# Substitutions in a minibinder against fuculose 1-phosphate aldolase

The target is fuculose 1-phosphate aldolase (FucA) from Methanobacteriales.

Target sequence: MEKEIVKSVVEMSAYVFERGLVSGKAGNVSARFKTDHGDIVAITPTLKSLADLEDKDIILVDSEGNNLTKGKPSSELGMHLAIYREKPDVYGIVHTHSPYATGFAFSNKRIKRLEGFGQIKSEYIKDIDYYKPGSEELAKNAAEALKEEDVIVLRNHGVIATGSTVKEAATLVEFVEESAKTQFVTLVLNSLDEK

Starting binder sequence: GDAGFNPAQRRIRRKLPRVFRASYYFYKLLGDEDPERELREIAAQHVETMIENGASAEEARRIVGSALAEVLAEVRRRAQ

Here is the predicted structure of the unmutated complex.
């Protein structure tokens, strides 16, 4: 189980990079699993490309954030842990800076929640105000917003999605990016005709 | 010397063996060639983290070293 969870984090990290949802050393992916001694979170390391990870690069932390492995976890570990504490049904988290969704996050426009993937809870994907990456404020506000959501936009930052597996979370961020791309193209084409 | 730990030091000292035990068996599960070496490196990492968070080097090494010695003795005993 532990090996399979670590492998899934590696695989989904490579997938997320291959799909263009992150670039450089951006983005972070985690999964949670239960042990006899509590929950363990497997998370991607800081300062390494998601494209090049091996099982040994994955950082294991306990529920209190104590590091069980060599290396340094993502600087966004606090956000992942806060979400896992707030949502007992979440076992995977993917955070990306994908171009189209992040473009909306930096704009005054929101991404409409399109039919075809997941439950439509509102017209727009929920967003939260900007908080400094790696901060306790970001972690607290993201976890609070995700109580009733499976994905949110982090204004002036990116997107974070949750799932019952890391694959489900990765699929959701990909769907959000494709939706954002479609909406951007539509907005541009319509505006060109009006001018 | 043989002085005990103050209350804050005792809390960390009680927690670390559980963390180091989990670390050791994780690397052993991965088929690592030398899980004891990996554990010693992780312990050194914890010393650095404690220093970054304001502990003196002497305090960090003493607490971590005590916890590491406990776990190493335990895992070596079980290997026999």
């Amino acid at each position: 189980m532990e090996k399979e969870i670590v492998k899934s984090v590696v695989e989904m990290s490579a997938y997320v990079f291959e799909r263009g949802l992150v670039s450089g050393k951006a983005g972070n992916v985690s999964a949670r699993f239960k042990t006899d001694h509590g929950d363990i979170v497997a998370i991607t390391p800081t300062l390494k490309s998601l494209a090049d990870l091996e099982d040994k690069d994955i950082i294991l932390v306990d529920s209190e954030g104590n590091n069980l492995t060599k290396g340094k976890p993502s600087s966004e570990l606090g956000m992942h842990l806060a979400i896992y504490r707030e949502k007992p049904d979440v076992y995977g988290i993917v955070h990306t800076h994908s171009p189209y969704a992040t473009g909306f996050a930096f704009s005054n426009k929101r991404i409409k929640r399109l039919e075809g993937f997941g439950q439509i809870k509102s017209e727009y994907i929920k967003d939260i105000d900007y908080y400094k990456p790696g901060s306790e404020e970001l972690a607290k506000n993201a976890a609070e917003a995700l109580k009733e959501e499976d994905v949110i936009v982090l204004r002036n930052h990116g997107v974070i999605a949750t799932g019952s597996t890391v694959k489900e979370a990765a699929t959701l961020v990909e769907f959000v990016e494709e939706s954002a791309k479609t909406q951007f193209v539509t907005l541009v084409l319509n505006s060109l005709d009006e001018k | 010397g043989d002085a005990g730990f103050n209350p804050a030091q005792r809390r960390i000292r009680r927690k670390l063996p559980r963390v180091f035990r989990a670390s050791y068996y994780f690397y052993k599960l991965l088929g690592d060639e030398d899980p004891e070496r990996e554990l010693r490196e992780i312990a050194a990492q914890h010393v650095e983290t404690m220093i970054e968070n304001g502990a003196s080097a002497e305090e960090a090494r003493r607490i971590v070293g005590s916890a590491l010695a406990e776990v190493l003795a335990e895992v070596r005993r079980r290997a026999q």

All structures and binding effects here, however plausible, are computed rather than measured.

## 1. Q45I

Q45I, in the binder's second helix, scores far below the starting design. Q45 hydrogen bonds to the backbone of target loop residues T69 and G71, whereas the isoleucine version cannot be placed reliably on the target. A hydrocarbon side chain cannot form those bonds, which probably help position the binder. The start remains the running best.

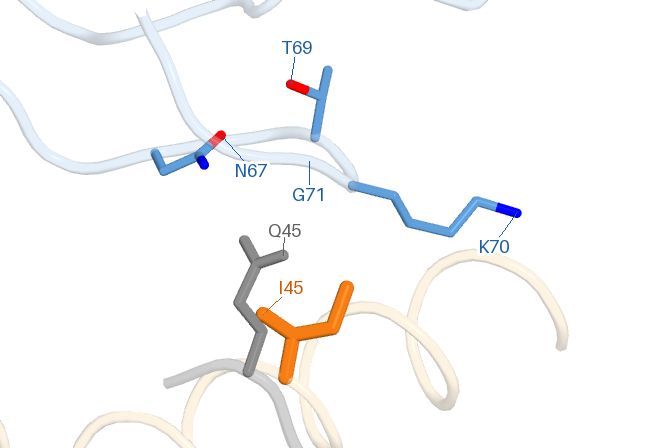
Q45I beside target N67, T69, K70 and G71, with the old side chain gray, the new one orange and target residues blue. These views use one predicted model apiece and draw its polar contacts as dashes; the discussion ignores those that don't recur across predictions.

## 2. I42V

With I42V, also in helix 2, predicted binding is improved. Isoleucine rests against target T69, while valine, though a carbon smaller, contacts L68 and K70 as well. The shorter side chain may let the helix settle closer to the loop. This design becomes the running best.

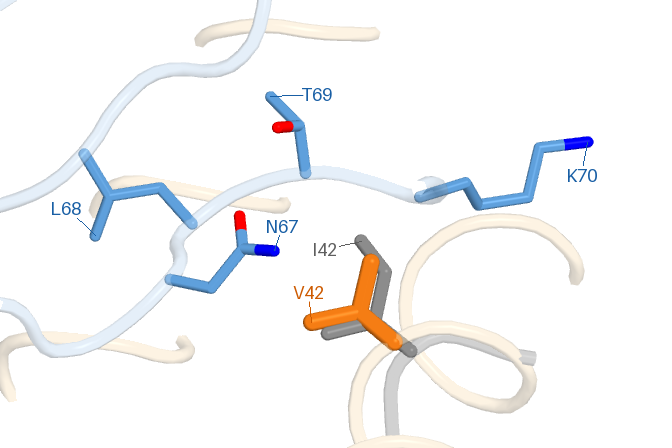
I42V with target residues N67 through K70.

## 3. E38S

Adding E38S in helix 2 gives a design that is predicted to bind better. Glutamate forms a salt bridge with target K70, which serine only grazes. The contacts do not explain the gain, though exposed salt bridges often contribute little because water competes for both charges. E38S is carried forward.

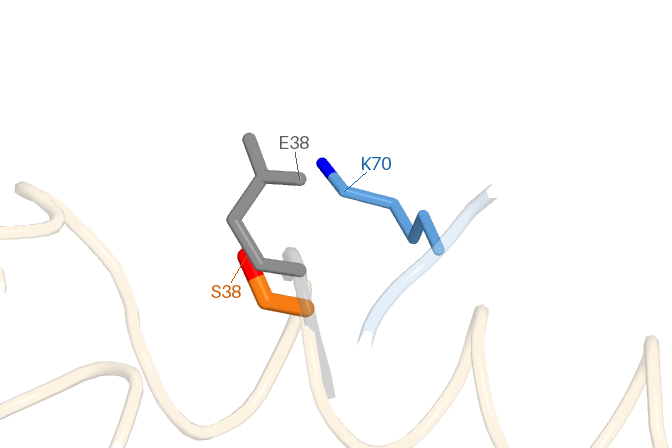
E38S next to target K70.

## 4. F26V

F26V, in helix 1, scores far above the running best. Phenylalanine touches target F33, T35, I40, L60 and L68. Valine keeps only L60, and binder Y25 gains a contact with target T35. The ring may be too bulky for this largely hydrophobic patch, so that touching more residues comes at the expense of fit. The substitution is kept.

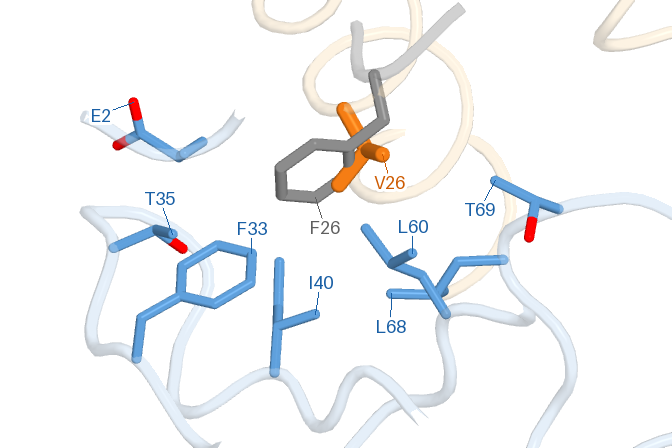
F26V among target residues including F33, T35, I40, L60 and L68.

## 5. Y27L and V42I

Predicted binding is essentially unchanged when Y27L, in helix 1, is paired with V42I. Tyrosine lies against target T69 and hydrogen bonds to the K70 backbone, while leucine finds no lasting partner. Binder I42 meets target L68, T69 and K70, just as valine does.

Losing the tyrosine's contacts and undoing an earlier gain might be expected to hurt, and the contacts leave the tie unexplained. Neither substitution is kept.

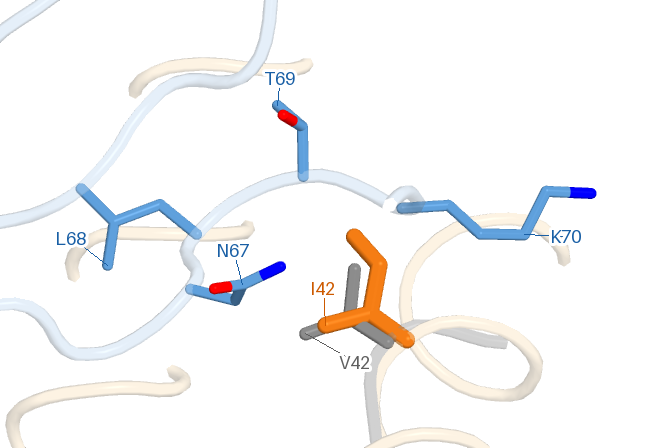
V42I alongside target N67, L68, T69 and K70.

## 6. Y27H and V42D

Y27H with V42D is predicted to bind much worse. Histidine still touches target T69 but loses the bond to the K70 backbone. Aspartate bonds to that backbone and keeps T69, giving up valine's packing with L68 and K70. Elsewhere, binder E41 gains a salt bridge to target K70, and binder A22 leaves target H37.

Partly burying a charge at position 42 is a plausible cost, but the substitutions cannot be judged separately. Both are dropped.

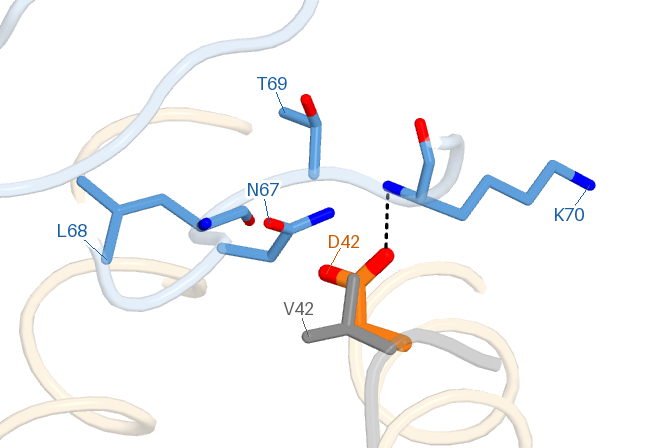
V42D against the target stretch from N67 to K70.

## 7. V42S

On its own, V42S scores below the running best. Serine only brushes target L68, T69 and K70, and binder A22 loses target H37. Binder E41 gains a salt bridge to target K70 and binder Q45 a bond to the target's T69 backbone, but these apparently cannot replace valine's nonpolar packing. V42 stays.

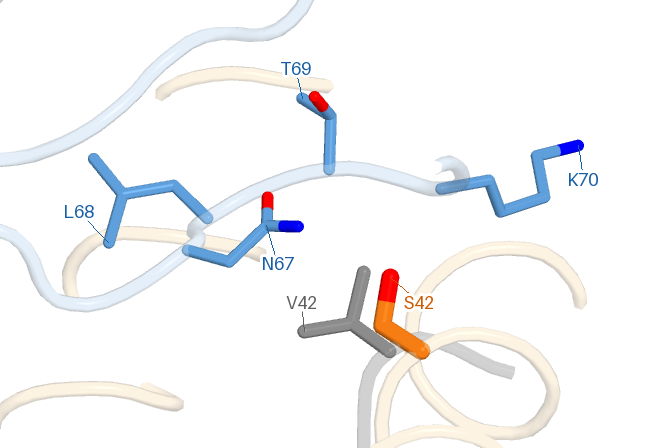
V42S near target N67, L68, T69 and K70.

## 8. S23K

Predicted binding is sharply reduced by S23K in helix 1. Serine sits against target L68 and hydrogen bonds to its backbone. With lysine, no dependable bound arrangement emerges, suggesting that this close approach has no room for a long, charged side chain. S23 is retained.

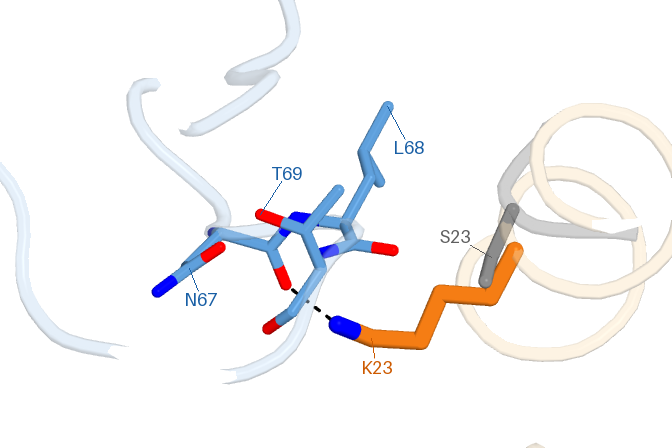
S23K facing target N67, L68 and T69.

## 9. P17V and L29G

Together, the helix 1 substitutions P17V and L29G score above the running best. Neither proline nor valine at 17 holds a target contact. L29 leans on target E2, while glycine hardly reaches E2 or K3. Nearby, binder R21 takes over target H37 from A22, binder Y25 loses target T35, and binder L30 shifts from target K3 to E2.

Removing a proline may regularize the helix, and removing leucine may let it shift, but neither can be credited alone. Both join the running best.

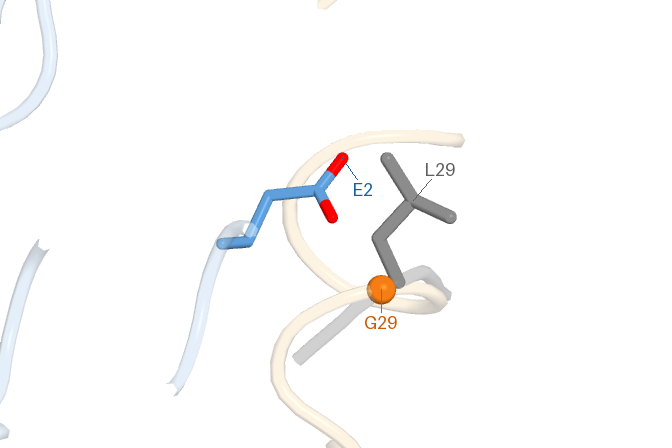
L29G beside target E2.

## 10. V26F

Restoring phenylalanine with V26F greatly reduces predicted binding. The ring keeps target L60 and adds T69, and other new contacts include a salt bridge from binder K15 to target E64. However, binder R21 and Y25 lose target H37, and binder L30 loses target E2. As in design 4, the ring seems to change how helix 1 sits. Valine stays.

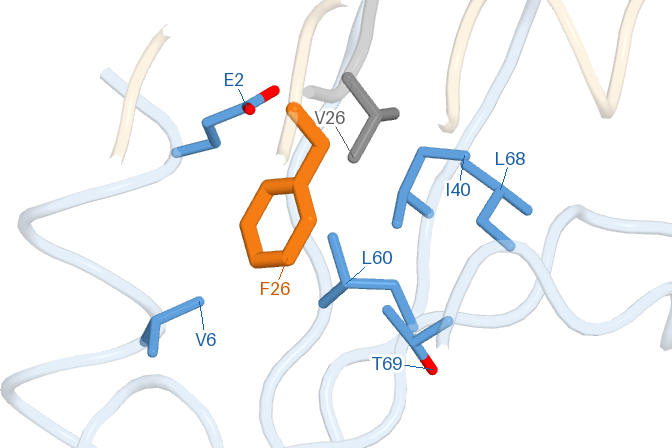
V26F with target E2, V6, I40, L60, L68 and T69.

## 11. L30N

L30N, in helix 1, is predicted to bind worse. Asparagine preserves leucine's contact with target E2 and adds a hydrogen bond to it, but binder V26 comes away from target L60. An exposed polar bond may be poor compensation for that hydrophobic contact. The running best keeps L30.

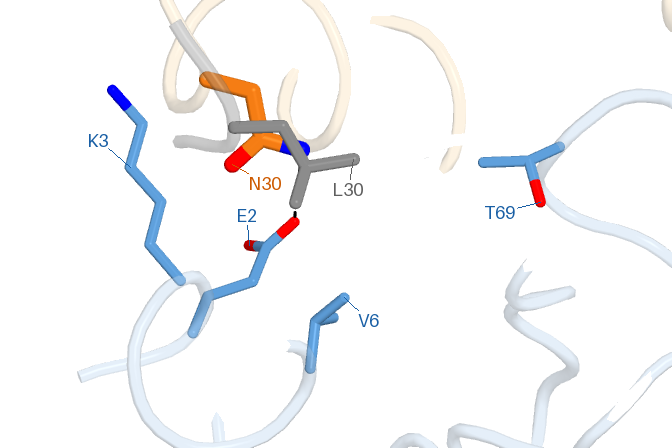
L30N near target E2, K3, V6 and T69.

## 12. A22N

A22N, in helix 1, scores about level with the running best. Asparagine touches target L68 as alanine does, while binder R21 and Y25 lose target H37. This suggests that the H37 contacts are not decisive by themselves. The substitution is not carried forward.

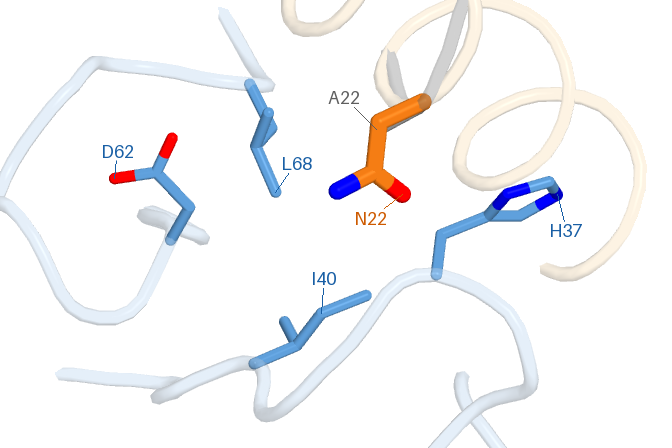
A22N amid target H37, I40, D62 and L68.

## 13. V26D and Y27L

Combining V26D with Y27L leaves predicted binding greatly reduced. Aspartate still meets the hydrophobic target L60, but brings a negative charge close to target E2. Leucine only skims target L68 and T69, without tyrosine's bond to the K70 backbone. Binder R21, A22 and Y25 also lose contacts.

Y27L is tolerated in design 5, which casts suspicion on the aspartate, although the surrounding sequence differs there. Neither substitution is kept.

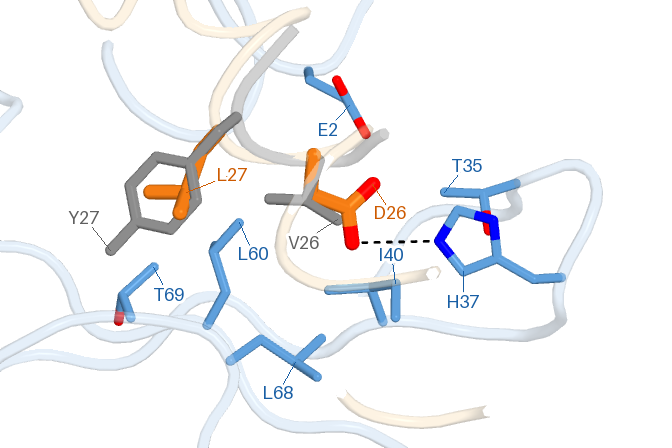
V26D and Y27L with target residues including E2, L60, L68 and T69.

## 14. S23I

S23I scores far below the running best. Isoleucine remains against target L68 but cannot make serine's backbone hydrogen bond. Binder R21, A22 and Y25 lose contacts, while L30 and Q45 gain some. Taken with the lysine result, this points to a need for serine's small size, its hydroxyl or both. Serine stays.

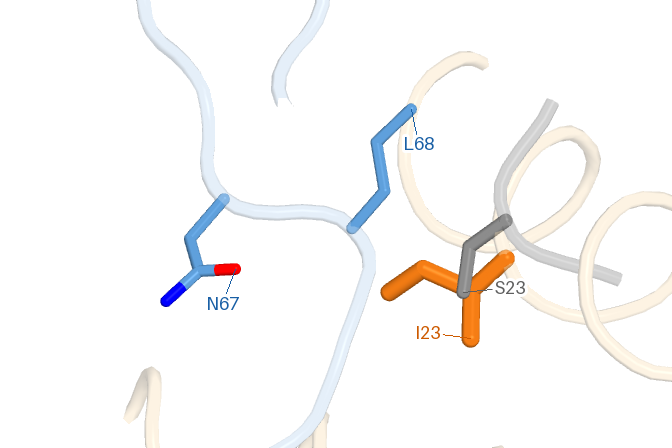
S23I next to target N67 and L68.

## 15. V19T and L30D

The design carrying V19T and L30D, both in helix 1, is predicted to bind far worse. Threonine keeps valine's contact with target N66 and hydrogen bonds to target D62. Aspartate trades leucine's contact with target E2 for a salt bridge and a backbone hydrogen bond with target K3. Binder V42 also loses target K70.

Both substitutions make a nonpolar position polar, and either could be responsible. The running best is unchanged.

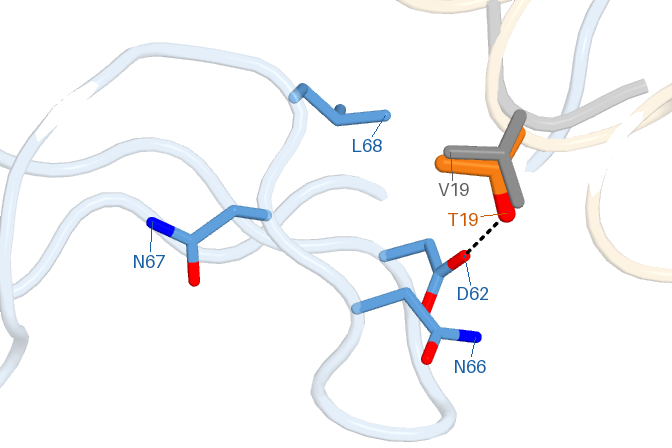
V19T beside target D62, N66, N67 and L68.

## 16. G29Q

G29Q makes little difference to predicted binding. Glutamine rests on target E2, which glycine scarcely reaches. Binder Y25 gains a hydrogen bond to target E2 and a contact with T35, and binder A22 replaces R21 at target H37. Position 29 apparently does not require glycine, but the added contacts bring no clear benefit, so G29 remains.

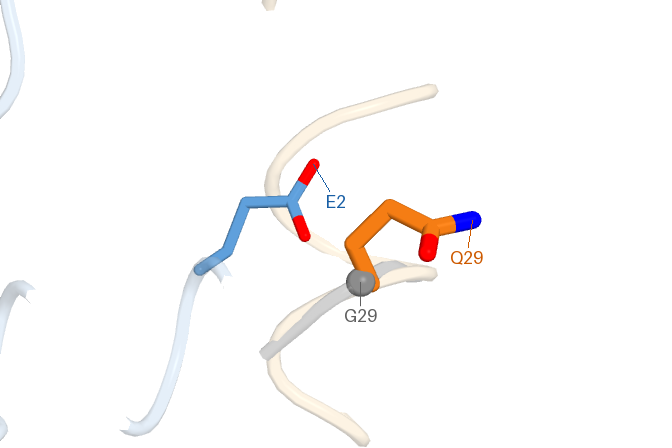
G29Q alongside target E2.

## 17. V26I

V26I scores on a par with the running best. Isoleucine keeps target L60 and extends to E2 and F33, while binder A22 moves from target L68 to H37. The patch seems to accommodate a slightly larger aliphatic side chain far more easily than an aromatic ring. Valine is retained.

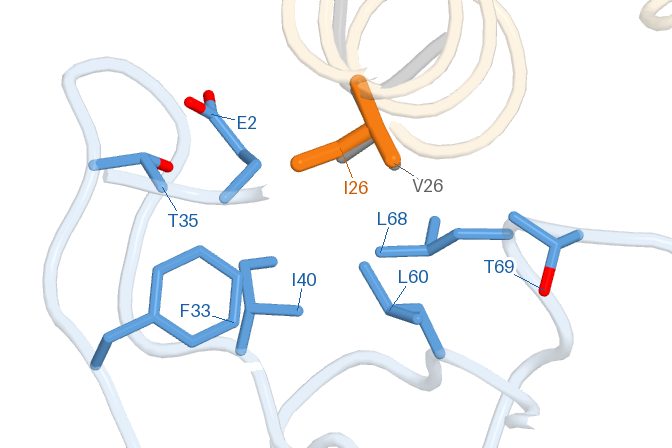
V26I among target residues including E2, F33, I40 and L60.

## The overall best design

Design 9 is the overall best. It carries P17V, F26V, L29G, E38S and I42V, is predicted to bind far better than the start, and has a confidently modelled interface.

Final sequence: GDAGFNPAQRRIRRKLVRVFRASYYVYKGLGDEDPERSLREVAAQHVETMIENGASAEEARRIVGSALAEVLAEVRRRAQ

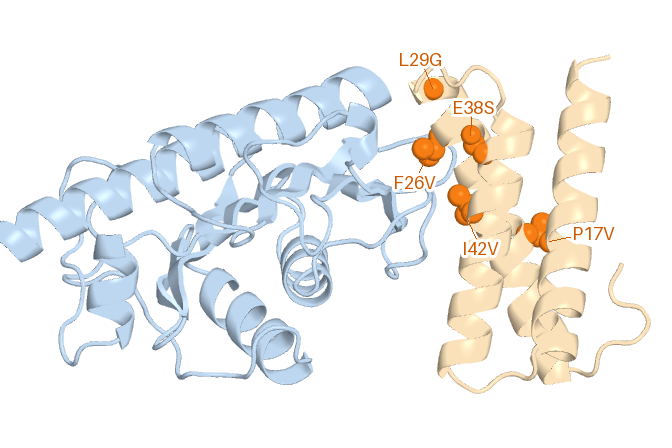
The final complex, with the target pale blue, the binder pale orange and side chains that differ from the start as orange spheres.

## What this target wants from a binder

The predictions favor hydrogen bonds to the backbone of the target loop from N67 to G71. Binder S23 bonds to L68, Y27 to K70, Q45 to G71 and H46 to N67. The small serine at 23 and the glutamine at 45 look especially important, since every replacement tried scores far lower. Y27 appears dispensable in one paired design, and H46 is untested.

Beside these bonds, the predictions favor compact nonpolar side chains: valine or isoleucine at binder position 26 against target L60, and valine at 42 against target L68, T69 and K70. Leucine is preferred to asparagine at binder position 30, near target E2. Binder positions 22 and 29 tolerate the amide side chains tried, and 38 scores better with serine than with a salt-bridging glutamate.

The modelled results argue against an aromatic ring at 26, bulk at 23 and a polar side chain at 42. Aspartate at 26, 30 or 42 also looks unfavorable, though each appears only alongside another substitution. On this surface, extra contacts and salt bridges do not reliably improve predicted binding, and a smaller side chain sometimes does.